The target is a DUF4440 domain-containing protein from Bacteroidota.

Target sequence: MRFVLYLILLTAPLTALRAQQPETAIKALLEQQIKGWNQGNLETFMQTYWQSDSLVFIGKHGPTYGWQKTLDRYKQSYPDTAAMGKLNFNLLEIRPLSSEVYFVVGKWHLQRTAGDMEGHFTLIIKKIKGAWKIIADHSS

Starting minibinder: MQMEGDDDGDGDSEEDRQFLQAMKEAVQDMLEDVENRPPSENKEEVKQQLQAWLQDVERMLEELEQQ

Predicted starting complex, target first:
């Protein structure tokens, strides 16, 4: 009797998963980004960004073009886990520009022993080859 | 999230100008979308951030023109 029940559970269809709405997928992407940062792993954090020379990041000192250059500048700015601190977001807006392009406005907060930091971000997020990726980031 | 910046971007090309112009248009579209919604507390804060983005892109375009 136990073995029959076990086999039924193993053959359950995978169709129980609902198709994820874009807003839900975008929130999951941003939670993945927070998780990567809070694990002290800038490469995992950067996996949420479009891995392309066309990625743009705009900070207070100007634009950075390309995924690799953006990663390199994050490594320079946050050289260890004490500098990275713990990241959290407060999302203000998630809106479509099209069926596969959204923008997000939010607030970021970084808890650090040396002193907390905070600001805003605005992102353009695009579905590329079936995955949502950040293609533009304006952070203040 | 903000990066500490002591580096100036050195991508002054026609490609950079065309990209920043396209970004300006995208941010203007975002502002139009937000302005067409009913009033809310987040609407004004979102508008302020999109306006800040637009101002930064316009400043970057002006800096390229002066080079």

All structures and binding outcomes here are computed, not measured.

Q: What does M23I+A26L do to the binder's first helix?

A: The modelled interaction gets stronger, making this design the incumbent. Binder M23 lay against target V56 and I58, whereas I23 only grazes the surface. L26, however, reaches target L97 and I124, where alanine hardly made contact. Filling that hydrophobic patch plausibly explains the gain, though the swaps are not separated.

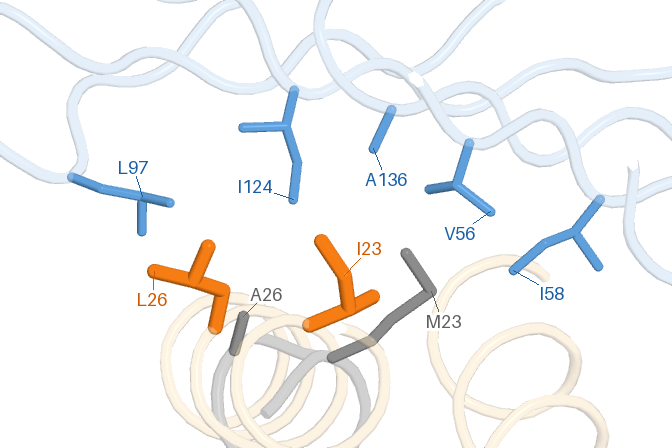
M23I+A26L near target V56, I58, L97 and I124, with old side chains gray, new ones orange and target residues blue. These views use one predicted model apiece and draw its polar contacts as dashes; the text goes by what most predictions agree on, which may be fewer bonds.

Q: How does E4Y+N42I+Q49Y fare?

A: Predicted affinity is much lower, so the incumbent stays. Binder position 4 loses its backbone hydrogen bond to target S77, and position 42 its bond to the target L92 backbone. Y49 still meets target V105 and H120 but drops the bond to S140. The whole binder shifts, making blame hard to assign.

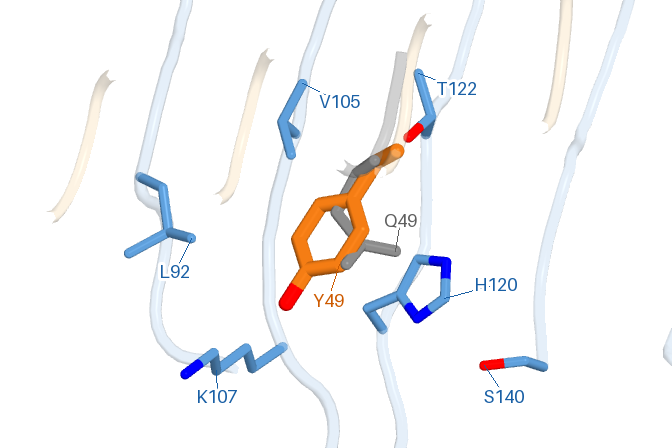
Q49Y beside target V105, H120 and S140.

Q: What about E4S+D7W+N42S?

A: This is a poorer predicted binder and is set aside. The binder again loses its bonds to target S77 and L92, and W7 finds no lasting partner where aspartate touched target G62. Those uncompensated losses may account for the decline.

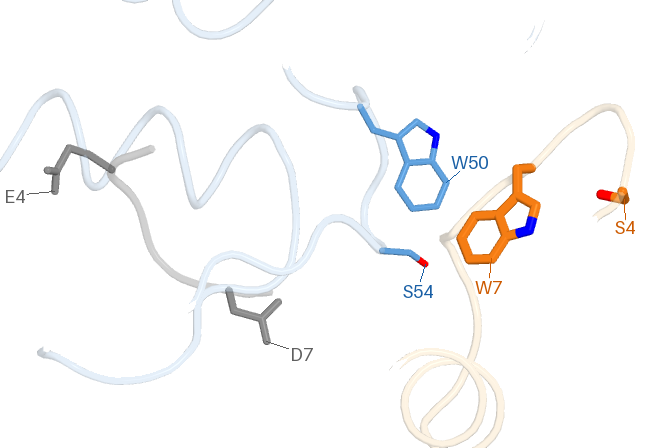
D7W and E4S near target W50 and S54, with the old binder overlaid on the new pose.

Q: Where does Q21E+V27L+W53F lead?

A: The design is predicted to bind better and becomes the incumbent. Binder positions 21 and 27 have no stable contact before or after. On the second helix, F53 keeps tryptophan's contacts with target I58, T122, I124 and H138, giving up A136. The smaller ring may fit this sheet more comfortably, although the other swaps could help indirectly.

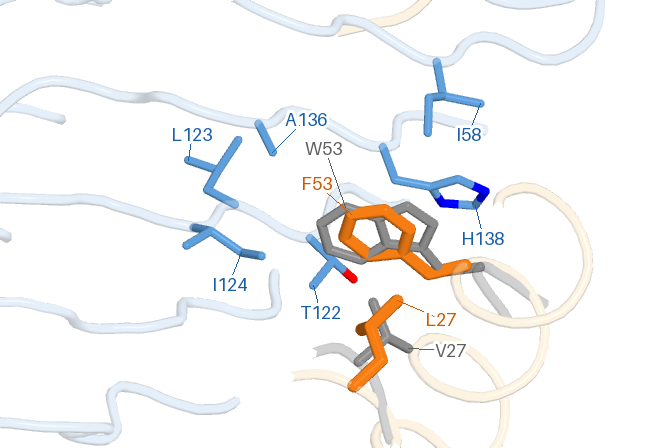
W53F and V27L, with target I58, T122, I124 and H138.

Q: What happens with M1R+E15R+F19L+L50Q?

A: Predicted affinity is about level, and the incumbent remains. Binder R1 abandons methionine's place among target W37, L87, W108 and L110. R15 trades a bond to target S54 for contact with D53, L19 loses target W50 and I135, and Q50 still touches target F103. The contacts don't explain why these losses cost so little.

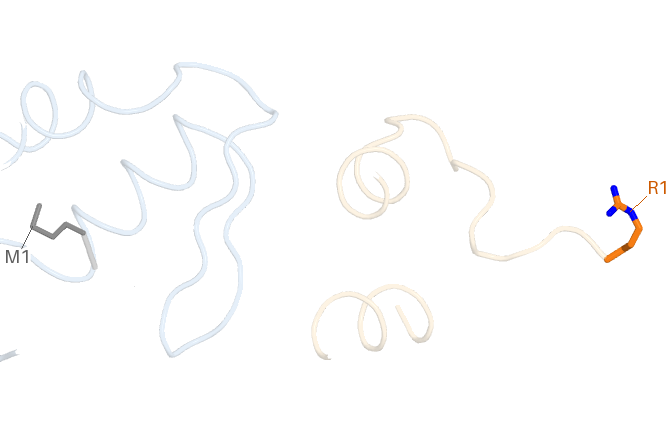
M1R, with the old binder overlaid on the new pose and no target residue close enough to draw.

Q: And Q2E+D7G+M60Q?

A: The modelled interaction gets much weaker, and the swaps are dropped. Binder E2 keeps glutamine's contacts, but G7 cannot form the salt bridge aspartate makes with target R73 in the incumbent. Q60 retains target P63 while losing I58 and Y65, perhaps because an amide suits that nonpolar patch less than methionine does.

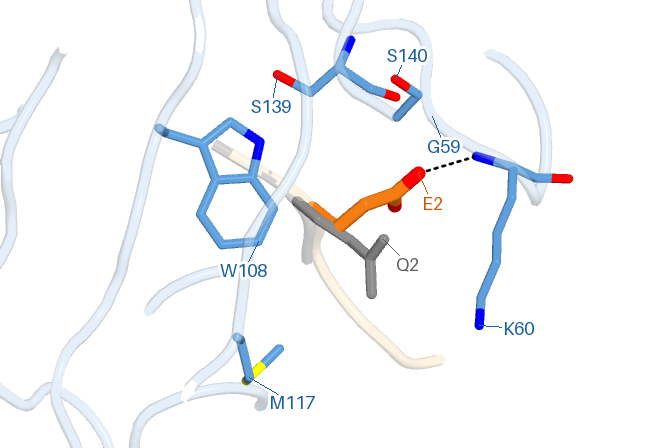
Q2E near target K60, W108 and S140.

Q: How does L20K+M30Q+R37Y+F53E compare?

A: It is expected to be a far weaker binder and is discarded. Binder K20 and Q30 gain hydrogen bonds to target Y65 and R95 at the expense of hydrophobic contact, while Y37 loses the salt bridge to target E93. E53 bonds to target T122 but leaves I58 and I124. Putting a charge where an aromatic ring was buried is a likely cost.

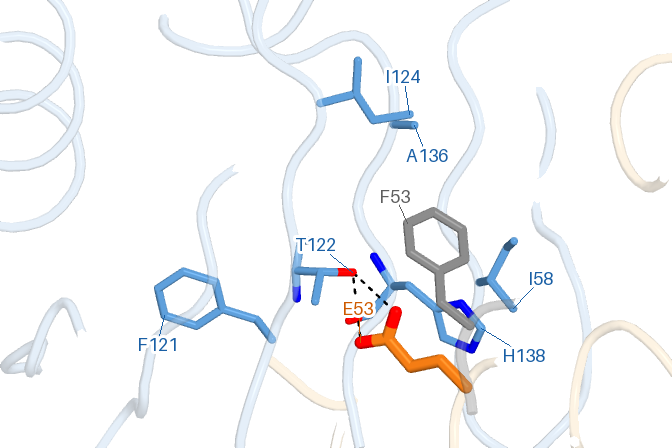
F53E among target I58, T122, I124 and H138.

Q: What comes of I23M+L26A+D56F+L64Y?

A: It is predicted to bind far worse, so the incumbent holds. No reliable placement emerges, leaving the new contacts unknown. The design undoes the first-helix swaps that touch target L97 and I124, and removes binder D56's hydrogen bond to target H138. It also enlarges binder L64, which only brushed target Y65.

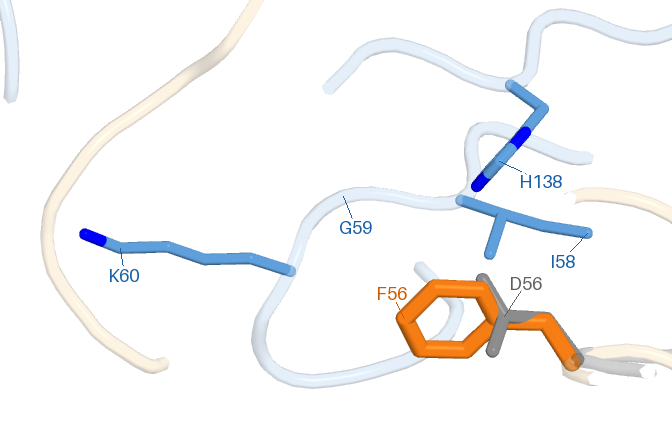
D56F near target I58, K60 and H138.

Q: What is the effect of M1A+Q2M+D7S+D56E?

A: Predicted affinity is much lower, and nothing is kept. The binder's position is again uncertain. In the incumbent, its M1, Q2 and D7 meet target residues including W108, K60 and R73, while D56 bonds to target H138. Even a conservative extension to glutamate might disturb that bond, but the loop swaps could equally be responsible.

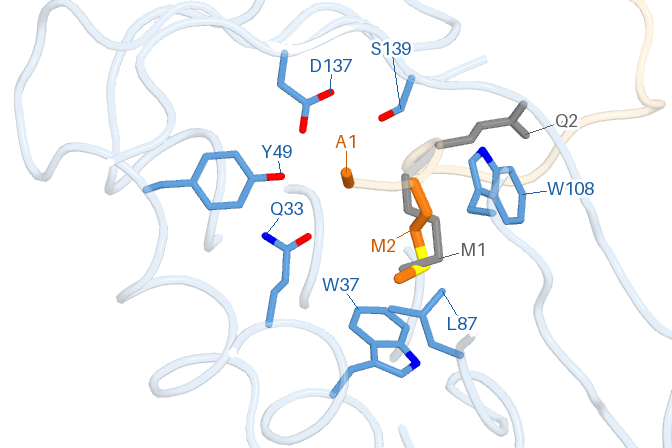
M1A and M2's swap, Q2M, near target W37, L87 and W108.

Q: What does E4D+D6R+D33K+E45V change?

A: The modelled interaction is about as strong, so the incumbent stands. Binder D4 preserves backbone bonds to target R73 and S77, and R6 adds bonds to target H61 and R73. K33 exchanges a salt bridge with target R95 for contact with L97, while V45 loses polar links to target K107 and H120. Gains and losses may cancel.

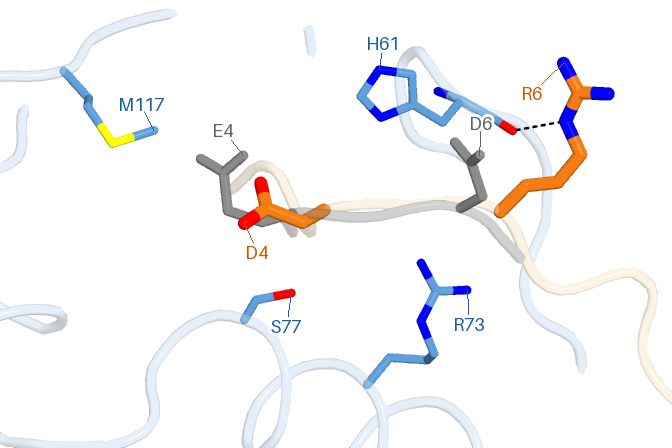
E4D and D6R beside target H61, R73 and S77.

Q: How about Q2D+M3Q+D7G+D10S, all in the binder's opening loop?

A: Predicted affinity hardly moves, and the swaps are not adopted. Binder D2 keeps target K60 but loses W108, Q3 stays against target F57, R73 and Y74, and S10 remains peripheral. G7 again loses the bridge to target R73, suggesting that this alone does not explain the result for Q2E+D7G+M60Q.

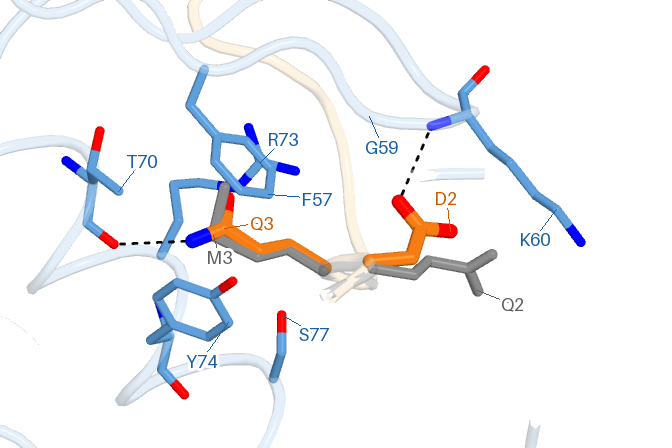
Q2D and M3Q near target F57, K60, R73 and Y74.

Q: What does N42R+Q49N do on the second helix?

A: It gives a far poorer predicted binder, leaving the incumbent in place. Binder R42 keeps the bond to target L92's backbone, with less packing, and the shorter N49 still reaches target V105 and H120. Such modest contact changes don't explain so large a drop.

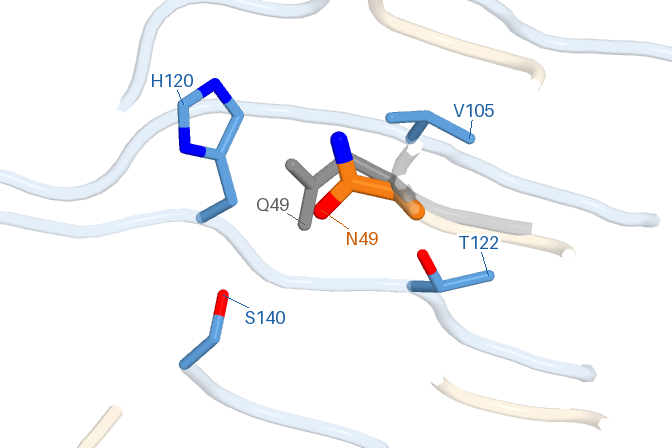
Q49N beside target V105, H120 and T122.

Q: How does Q2W+D7E+Q49L turn out?

A: The design is predicted to bind much worse and is passed over. Binder W2 adds contact with target M117, but E7 loses the bridge to target R73. L49 keeps target H120 while losing V105, so extra hydrophobicity brings no extra packing there.

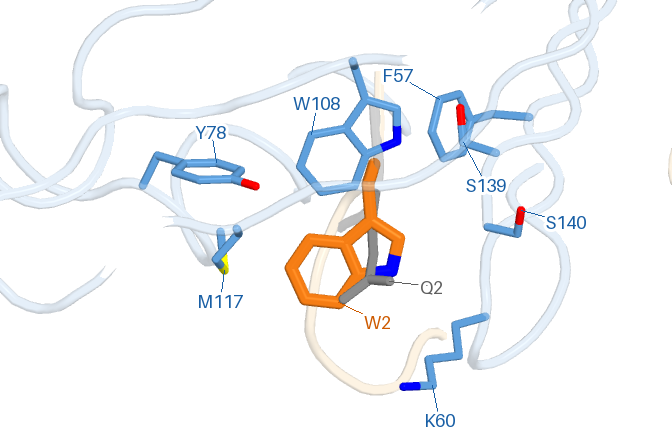
Q2W near target K60, W108 and M117.

Q: What follows from D16F+M30A+D33Q+N42R?

A: Predicted affinity is higher, and this becomes the incumbent. Binder D16 touched target Y65, while F16 also covers S54 and V56. A30 keeps target F103 but releases L97, Q33 replaces the salt bridge to target R95 with hydrogen bonds to R95 and the P96 backbone, and R42 only skims target L92. The binder settles differently, with M1 losing contacts. Broader hydrophobic coverage may help, though no swap can be credited alone.

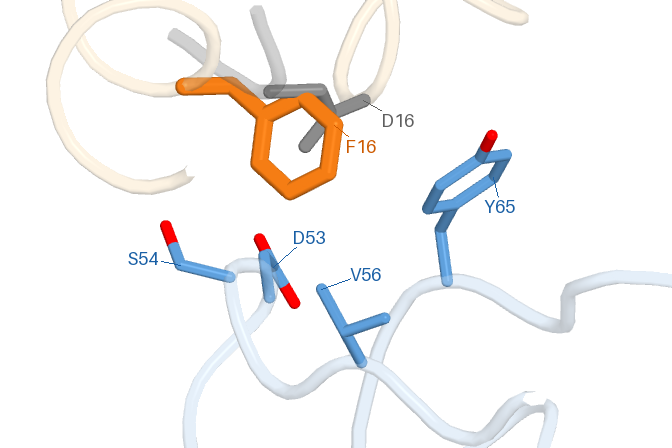
D16F against target S54, V56 and Y65.

Q: What about F19A+Q33V+Q49E+M60A?

A: It is a comparable predicted binder, so the incumbent continues. Binder A19 and A60 give up most packing around target V56 and I58, and V33 loses its hydrogen bonds. E49 keeps target V105 and H120 and bonds to S140, while binder M1 regains target W37 and Y74. These gains may offset the losses.

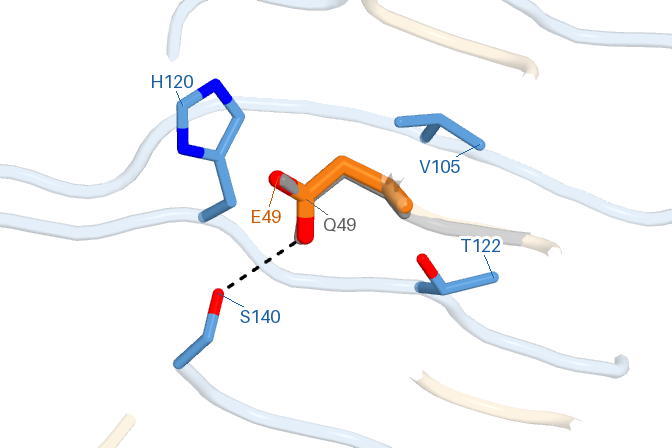
Q49E beside target V105, H120 and S140.

Q: Where does R37Y+E45Q+Q49K land?

A: The modelled interaction is essentially unchanged, and the swaps are left behind. Binder Y37 hydrogen-bonds to target E93, and binder R42 takes over the salt bridge, possibly compensating. Q45 loses target K107 and H120, while K49 preserves glutamine's packing on target V105 and H120.

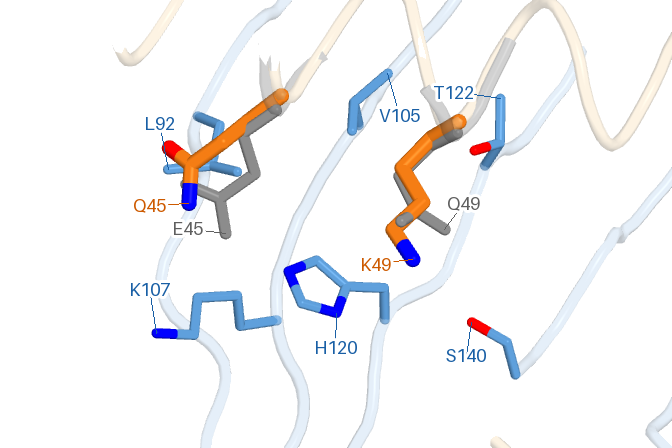
Q49K and E45Q near target L92, V105, K107 and H120.

Q: What is the result of F19Y+L26Q+L27F?

A: It is expected to be a much weaker binder, and the incumbent is retained. No dependable complex is predicted. Binder F19 lay against target W50, V56 and I135, L26 against target L97 and V101, and L27 just touched target I124. Added polarity or bulk may disrupt this hydrophobic face.

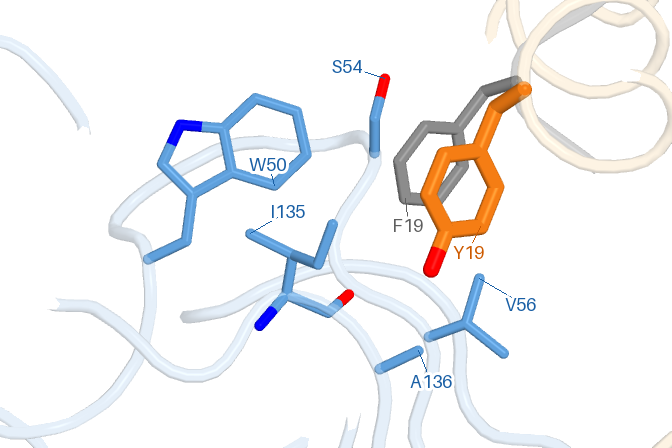
F19Y near target W50, V56 and I135, with the variant overlaid on the earlier design's pose.

The best design overall carries D16F+Q21E+M23I+A26L+V27L+M30A+D33Q+N42R+W53F. It is predicted to bind far better than the start, with a confidently modelled interface.

Final sequence: MQMEGDDDGDGDSEEFRQFLEAIKELLQDALEQVENRPPSERKEEVKQQLQAFLQDVERMLEELEQQ

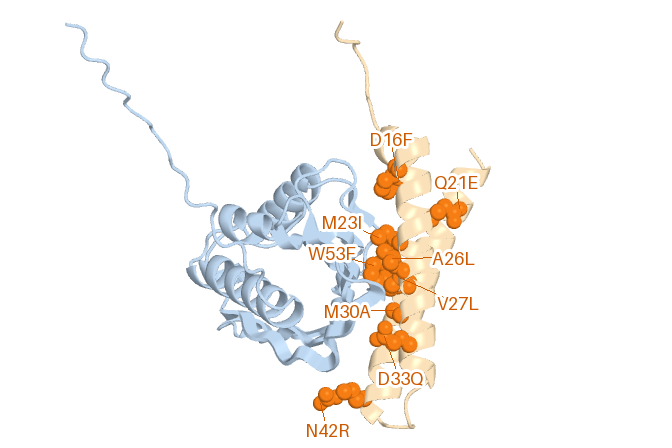
The final complex, with the target pale blue, the binder pale orange and side chains that differ from the start as orange spheres.

For this target, the predictions favor two helices laying hydrophobic side chains across its sheet. On the first, binder F16 and F19 cover the region around target V56, I23 meets target I124 and I135, and L26 meets target L97 and V101. A small A30 suffices against target F103. On the second, binder L50 covers target F103 and V105, F53 sits among target I58, T122, I124 and H138, and M60 reaches target P63 and Y65. Smaller nonpolar residues at 19 and 60 are tolerated in combination with other swaps.

Polar binder residues suit the edges: Q33 for target R95, D56 for target H138, and a long polar side chain at 49, where glutamine, glutamate and lysine all appear in designs that hold up. The salt bridges from binder 37 and 45 seem replaceable, and the opening loop contributes little to the final interface.

The predictions disfavor designs with a charge at binder 53, glutamine at 26, 30 or 60, a replacement for D56, or tyrosine, asparagine or leucine at 49. Each of these comes with other swaps, so the individual warnings remain inferences.